Our target is a DUF4157 domain-containing protein from a Chitinophagaceae bacterium.

Its sequence is: MKVRIKEKSIFAKLAAYNLKAQKMALVIGKTIHLHNATREEFLSNKKWVRHEITHVKQYQQKGFIRFILSYLMETFNMSYEFNRYELEAIKNERILDDVEFVD

The starting minibinder is: NVNFADYEDDFKSFARRFVRLMKAGLAAGLIDLSLDEILDVLEAEATRFLDENPQRGLSDDEKAEFARILVRAVRERWEREERQ

Computed backbone of the complex, before any changes:
């Protein structure tokens, strides 16, 4: 698993400000955002690394389930049926361009 | 006005395929979640999926019922396979 570290992140800085913390690590996707800590300082603290890697994995696992759900909903007959009604209405929005209204 | 009872076989088919793919993801190390955690995420993601498609014609109550039925079907299938 590839994980990036971004030092001096404004996102981690804002989180630190809101939580009144001097040091902050904030996970967004596969990037661990650091405030007031260097890459070397973070990586040397194995408990902190394992904590943040847990959040990266949680973020990925949610994405896996979201992908599988979306895939199965495409083939799920109910999704097809109520999608079909909406797609037909959208298609018909374009057809009305040929309508002329007279006084 | 959707009658979810008319889609019972579709919910069962979804559940069978979802359970199979989740167990494959667990075996491949792509997820590391308990069944209850998987179902919590599934319910939230199903609700999000239906909310992101407001033109699908389901009311909020129907969206919630859909998600509950989906979760129940997956749990029942998973527990049945654990007994085999």
């Amino acid at each position: 698993m590839k994980v990036r570290i971004k030092e001096k992140s404004i996102f981690a800085k804002l989180a630190a400000y809101n939580l009144k913390a001097q040091k902050m690590a904030l996970v967004i996707g596969k990037t661990i955002h650091l405030h007031n800590a260097t890459r070397e300082e973070f990586l040397s603290n194995k408990k902190w690394v394992r904590h943040e890697i847990t959040h990266v994995k949680q973020y990925q696992q949610k994405g896996f389930i979201r992908f599988i759900l979306s895939y199965l909903m495409e083939t799920f007959n109910m999704s097809y049926e109520f999608n079909r009604y909406e797609l037909e209405a959208i298609k018909n929005e374009r057809i009305l361009d040929d309508v002329e209204f007279v006084d | 006005n959707v009658n979810f009872a008319d889609y019972e076989d579709d919910f069962k088919s979804f559940a069978r395929r979802f359970v199979r793919l989740m167990k494959a993801g667990l075996a491949a190390g792509l997820i590391d979640l308990s069944l209850d955690e998987i179902l919590d995420v599934l319910e939230a993601e199903a609700t999000r999926f239906l909310d992101e498609n407001p033109q699908r014609g389901l009311s909020d109550d129907e969206k919630a019922e859909f998600a509950r039925i989906l979760v129940r079907a997956v749990r029942e299938r998973w527990e049945r396979e654990e007994r085999q």

All structures and changes in binding here are computed predictions, and none has been checked by experiment.

We begin by changing binder aspartate 10 to asparagine, where the first helix rests against target Phe76. Predicted binding stays about level, so the starting design remains the current lead. The mutant cannot be placed reliably, but the charge here seems dispensable.

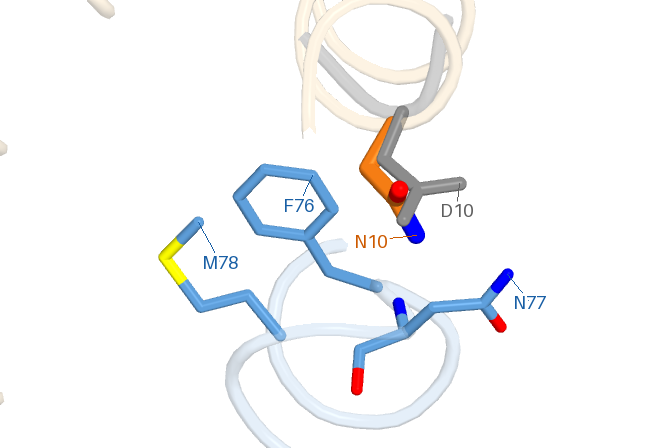
Aspartate 10 to asparagine is overlaid on the earlier pose, with the old side chain gray, the new one orange, and target Phe76, Asn77 and Met78 blue. Only one of the repeated predictions is pictured each time, with dashes for its possible hydrogen bonds; the text goes by what most predictions agree on, which may be fewer bonds.

The next mutant combines aspartate 10 to glutamate with three second-helix substitutions: arginine 48 to glutamine, phenylalanine 49 to leucine and leucine 50 to glycine. Arg48 lies against target Arg66, Phe49 covers target Ser70 and Met73, and Leu50 grazes that methionine. The combination underperforms in silico. Its pose is uncertain, though reduced packing or a helix loosened by glycine could be responsible.

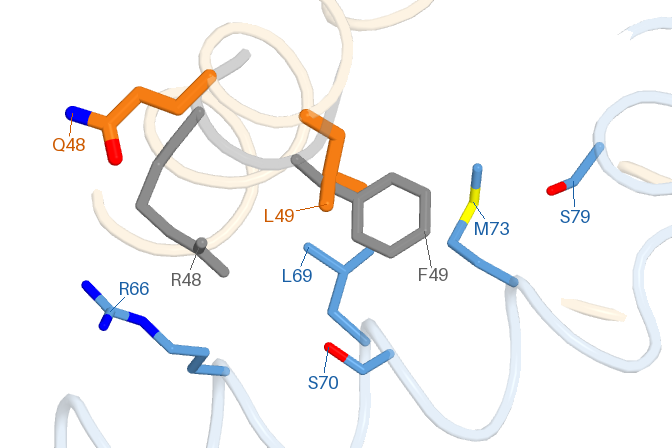
Phenylalanine 49 to leucine and arginine 48 to glutamine are superimposed near target Arg66, Ser70 and Met73.

Now take arginine 17 to glutamate and phenylalanine 66 to isoleucine. Arg17, in the first helix, touches target Leu72, while Phe66, in the third, meets target Met73 and Phe76. This mutant is expected to be a weaker binder. No dependable structure emerges, but either shorter side chain might leave hydrophobic surface uncovered.

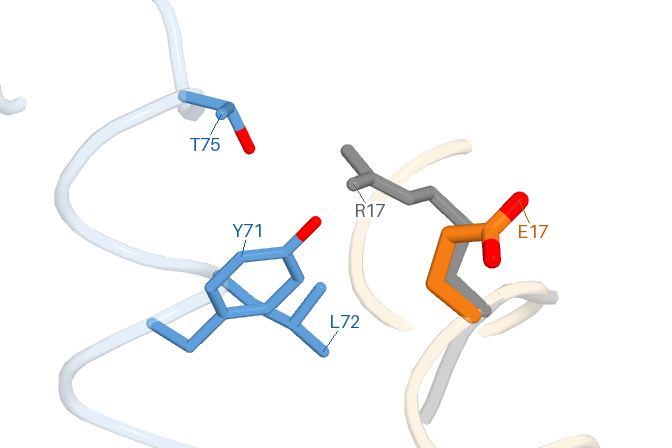
Arginine 17 to glutamate is overlaid beside target Tyr71, Leu72 and Thr75.

What about phenylalanine 11 to glutamine with glutamine 55 to serine? The binder's Phe11 leans on target Phe76, and Gln55, in a loop, has no lasting partner. The pair is predicted to weaken binding. Losing an aromatic contact is a plausible cause, although the new arrangement is unresolved.

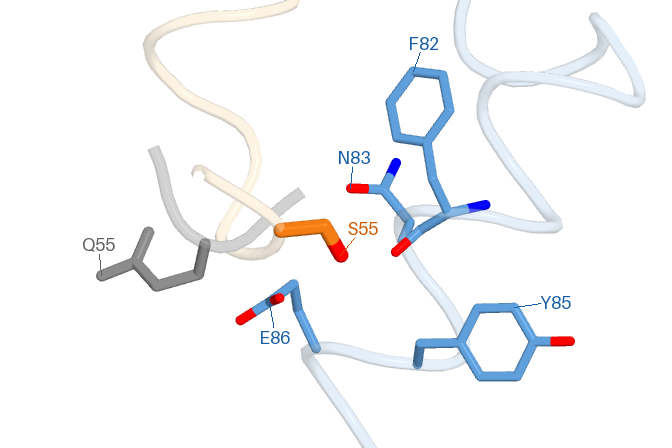
Glutamine 55 to serine is set on the earlier pose near target Phe82, Asn83, Tyr85 and Glu86.

In the same loop, arginine 56 to leucine replaces another residue with no persistent hold on the target. It underperforms in silico. There is no trustworthy pose, and the contacts do not explain the result.

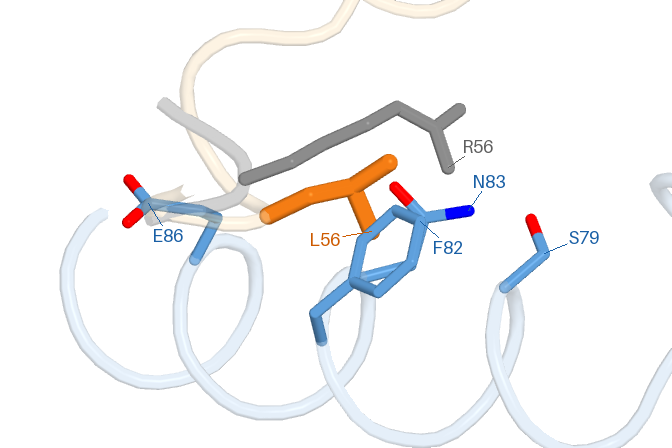
Arginine 56 to leucine is overlaid near target Ser79, Phe82, Asn83 and Glu86.

Leucine 42 to phenylalanine and leucine 70 to phenylalanine alter the second and third helices. Both leucines brush target Leu69, and Leu42 also skims target Ile65. We expect a weaker binder from this pair. Its placement is unclear, but the larger rings may crowd the binder's core.

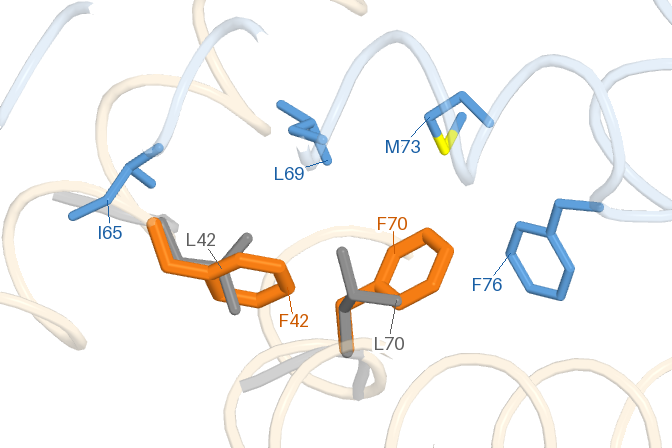
Leucines 42 and 70 to phenylalanine are superimposed by target Ile65, Leu69, Met73 and Phe76.

Leucine 30 to glutamate falls in the loop after the first helix, where the leucine contacts target Phe64. This substitution is predicted to strengthen binding greatly, and the mutant becomes the current lead. Glu30 still meets target Phe64, adds target Ile28 and Gly29, and hydrogen bonds to the backbone of target Lys30. The binder shifts, bringing Ala24 onto target Ile28 and Ala27 onto target Phe11, while Leu21 leaves target Leu72. Glutamate probably suits this spot because its methylenes can pack while its carboxylate reaches a backbone amide.

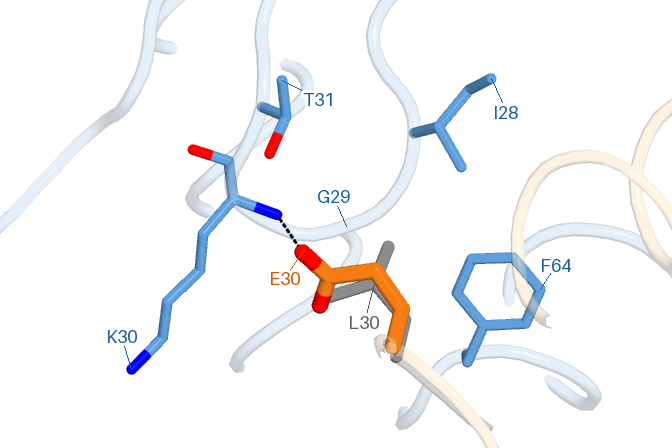
Leucine 30 to glutamate appears by target Ile28, Gly29, Lys30 and Phe64, with the old binder laid onto the new pose.

With Glu30 carried forward, we consider phenylalanine 49 to lysine and arginine 56 to serine. Phe49 sits over target Ser70 and Met73, and Arg56 now hydrogen bonds to target Asn77. The mutant is expected to be a much weaker binder. Lacking a reliable pose, we can only suspect the charge on a hydrophobic patch, the loss of that bond, or both.

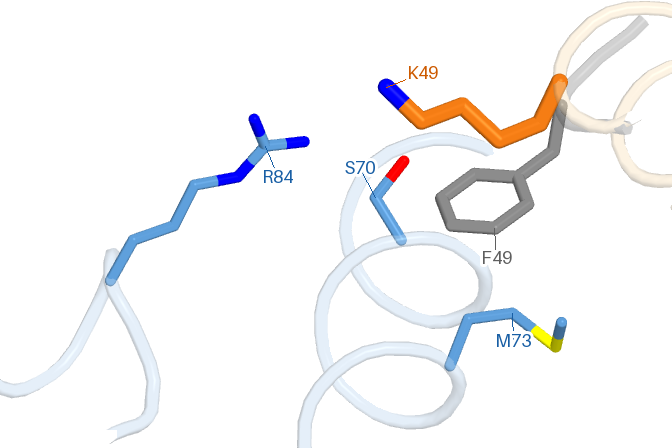
Phenylalanine 49 to lysine is overlaid against target Ser70, Met73 and Arg84.

Another mutant pairs arginine 16 to serine with arginine 56 to histidine. Arg16 only just reaches target Asn18, while Arg56 has its bond to target Asn77. In silico, it underperforms badly and finds no convincing pose. Every replacement of Arg56 has accompanied a predicted loss, though here Arg16 may share the blame.

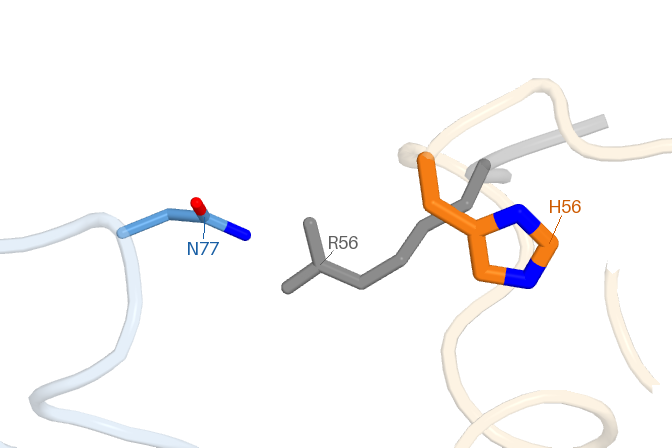
Arginine 56 to histidine is shown with target Asn77.

Glutamate 30 to aspartate shortens the side chain that meets target Ile28, Gly29, Lys30 and Phe64. This is predicted to weaken binding. Asp30 keeps target Gly29 and Phe64 and forms a salt bridge with target Arg4, but gives up the Ile28 contact and the backbone bond. Nearby packing also rearranges. Reach apparently matters here, beyond charge alone.

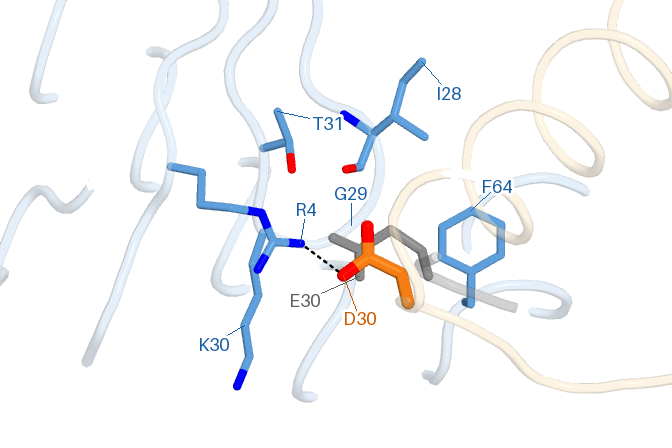
Glutamate 30 to aspartate is shown among target Arg4, Ile28, Gly29, Lys30 and Phe64.

Back on the first helix come phenylalanine 11 to leucine and phenylalanine 14 to histidine. The former ring touches target Phe76, and the latter nestles among target Leu69, Leu72 and Met73. A weaker binder is expected. Leu11 retains its partner, while His14 packs against target Leu72 and Phe76 and hydrogen bonds to their backbones. Those bonds may not repay the hydrophobic contact lost with target Leu69 and Met73.

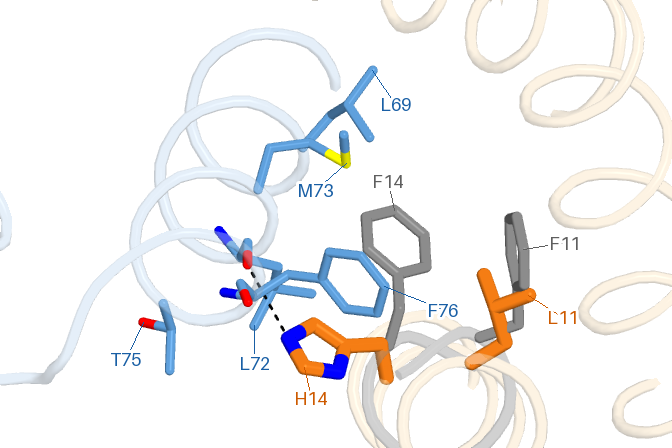
Phenylalanine 14 to histidine and phenylalanine 11 to leucine appear with target Leu69, Leu72, Met73 and Phe76.

Now combine glycine 25 to alanine, isoleucine 31 to alanine, glutamate 45 to lysine and arginine 48 to isoleucine. Gly25 grazes target Ile28 and Phe64, and Ile31 rests on that same ring. Glu45 forms a salt bridge with target Arg66, which also lies close to the like-charged Arg48. The set is predicted to weaken binding sharply. The pose is undetermined, and although reversing the charge at 45 is a natural suspect, no substitution is isolated.

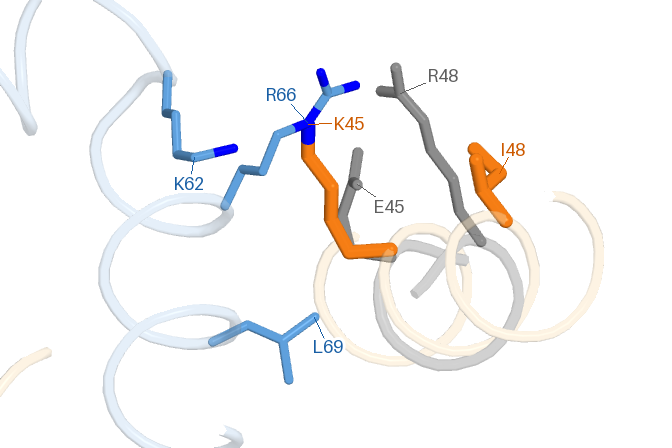
Glutamate 45 to lysine and arginine 48 to isoleucine are overlaid near target Lys62, Arg66 and Leu69.

Next are arginine 17 to alanine, valine 41 to isoleucine, leucine 42 to alanine and phenylalanine 49 to tyrosine. Arg17 touches target Leu72 and hydrogen bonds to target Thr75. Val41 meets target Ile65, Leu42 brushes target Leu69, and Phe49 covers target Ser70 and Met73. This mutant outperforms the current lead in silico and replaces it, so all four substitutions stay. Tyr49 keeps the ring's contacts and adds a hydrogen bond to target Glu74. Ala17 still touches target Leu72, Ile41 holds target Ile65, and Ala42 remains marginal. The new hydroxyl is an appealing explanation, but the credit belongs to the group.

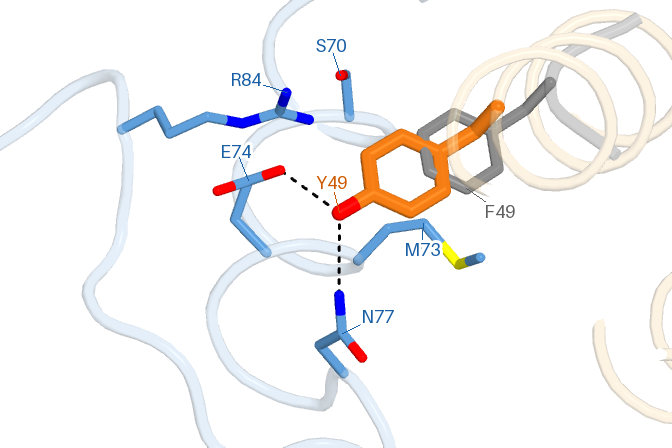
Phenylalanine 49 to tyrosine is shown with target Ser70, Met73 and Glu74.

On that background come arginine 20 to leucine and glutamine 55 to arginine. Arg20, in the first helix, lies against target Leu14, and Gln55 hardly reaches target Asn77. The result is expected to be a stronger binder and becomes the current lead. Leu20 covers target Leu14 and Ala15, and Arg55 lies along target Met78. The binder's Tyr7, Asp10 and Phe11 gather on target Phe76, although Glu30 loses its backbone bond and Glu45 a salt bridge to target Lys62. Leucine plausibly suits its nonpolar patch better than arginine, but either substitution could drive the gain.

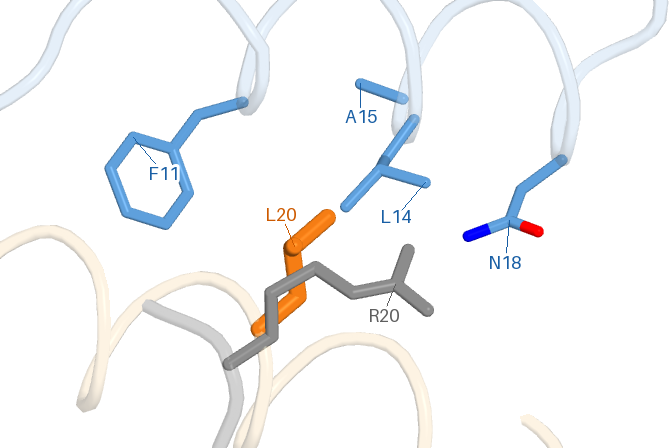
Arginine 20 to leucine is shown beside target Phe11, Leu14, Ala15 and Asn18.

Consider phenylalanine 11 to leucine with glutamate 45 to glutamine. The ring contacts target Phe76, while Glu45 touches target Leu69 and pairs with target Arg66. This mutant underperforms in silico. Leu11 makes no stable contact, and the binder's Tyr7 and Phe66 also leave target Phe76. Gln45 touches target Arg66 without a salt bridge. Both losses may contribute.

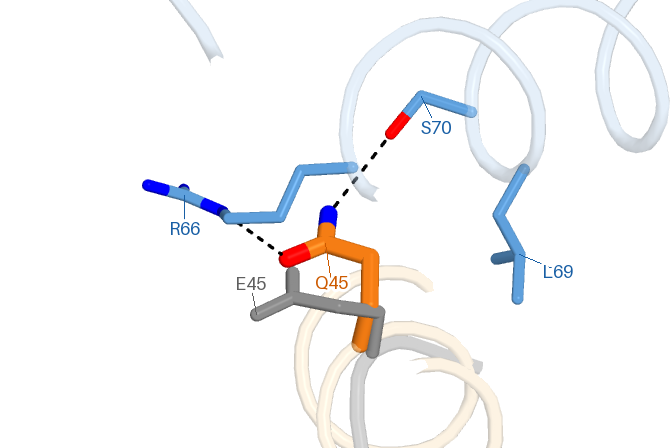
Glutamate 45 to glutamine appears with target Arg66, Leu69 and Ser70.

Aspartate 10 to phenylalanine puts a ring where the acid meets target Phe76. Predicted binding is essentially unchanged, and the current lead stays. Phe10 contacts that target ring as the binder's Tyr7, Phe11 and Phe14 lose it, suggesting an exchange of contacts with little net benefit.

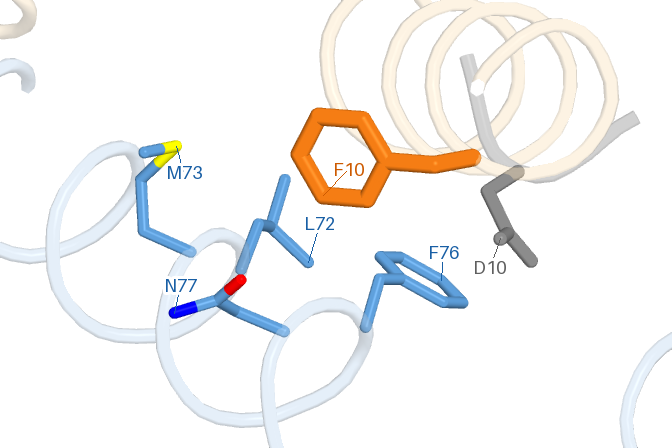
Aspartate 10 to phenylalanine is shown near target Leu72, Met73, Phe76 and Asn77.

Tyrosine 49 to valine and phenylalanine 66 to leucine replace two rings touching target Met73. Tyr49 also engages target Ser70 and Glu74, and Phe66 meets target Phe76. Together they are predicted to weaken binding. Val49 keeps target Ser70 and Met73 but misses Glu74, and Leu66 has no consistent partner. The smaller side chains probably lack the reach.

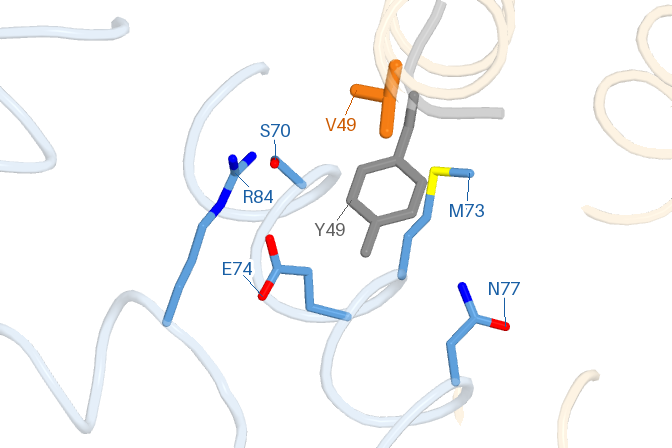
Tyrosine 49 to valine is shown with target Ser70, Met73 and Glu74.

The best design overall therefore carries Ala17, Leu20, Glu30, Ile41, Ala42, Tyr49 and Arg55. It is expected to be a far stronger binder than the starting design, and its interface is modelled with confidence.

Its sequence is: NVNFADYEDDFKSFARAFVLLMKAGLAAGEIDLSLDEILDIAEAEATRYLDENPRRGLSDDEKAEFARILVRAVRERWEREERQ

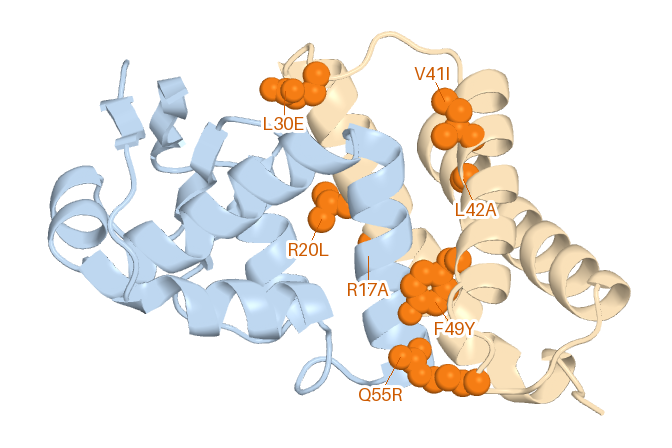
The whole complex shows the target in pale blue and the binder in pale orange, with side chains changed from the start as orange spheres.

So what does this target want? The predictions favor broad hydrophobic coverage of its helical surface from Phe64 to Phe76. The binder supplies this through aromatic rings at 11, 14, 18, 49 and 66, supported by Leu21, Met22, Ile31 and Ile41. Nonpolar side chains at 20, 24 and 27 extend the coverage to target Phe11, Leu14, Ala15 and Ile28.

Around that core, the clearest predicted preference is for glutamate at binder position 30, over both leucine and aspartate. Arginine at 56 is also favored, for less obvious reasons. Evidence from combined substitutions supports leucine at 20, arginine at 55, tyrosine at 49 facing target Glu74, and an acid at 45 facing target Arg66. Position 10 tolerates asparagine or phenylalanine without predicted gain. With the same caution about combinations, the predictions argue against exchanging the interface rings for smaller or charged side chains, enlarging 42 and 70 together, or putting a positive charge at 45.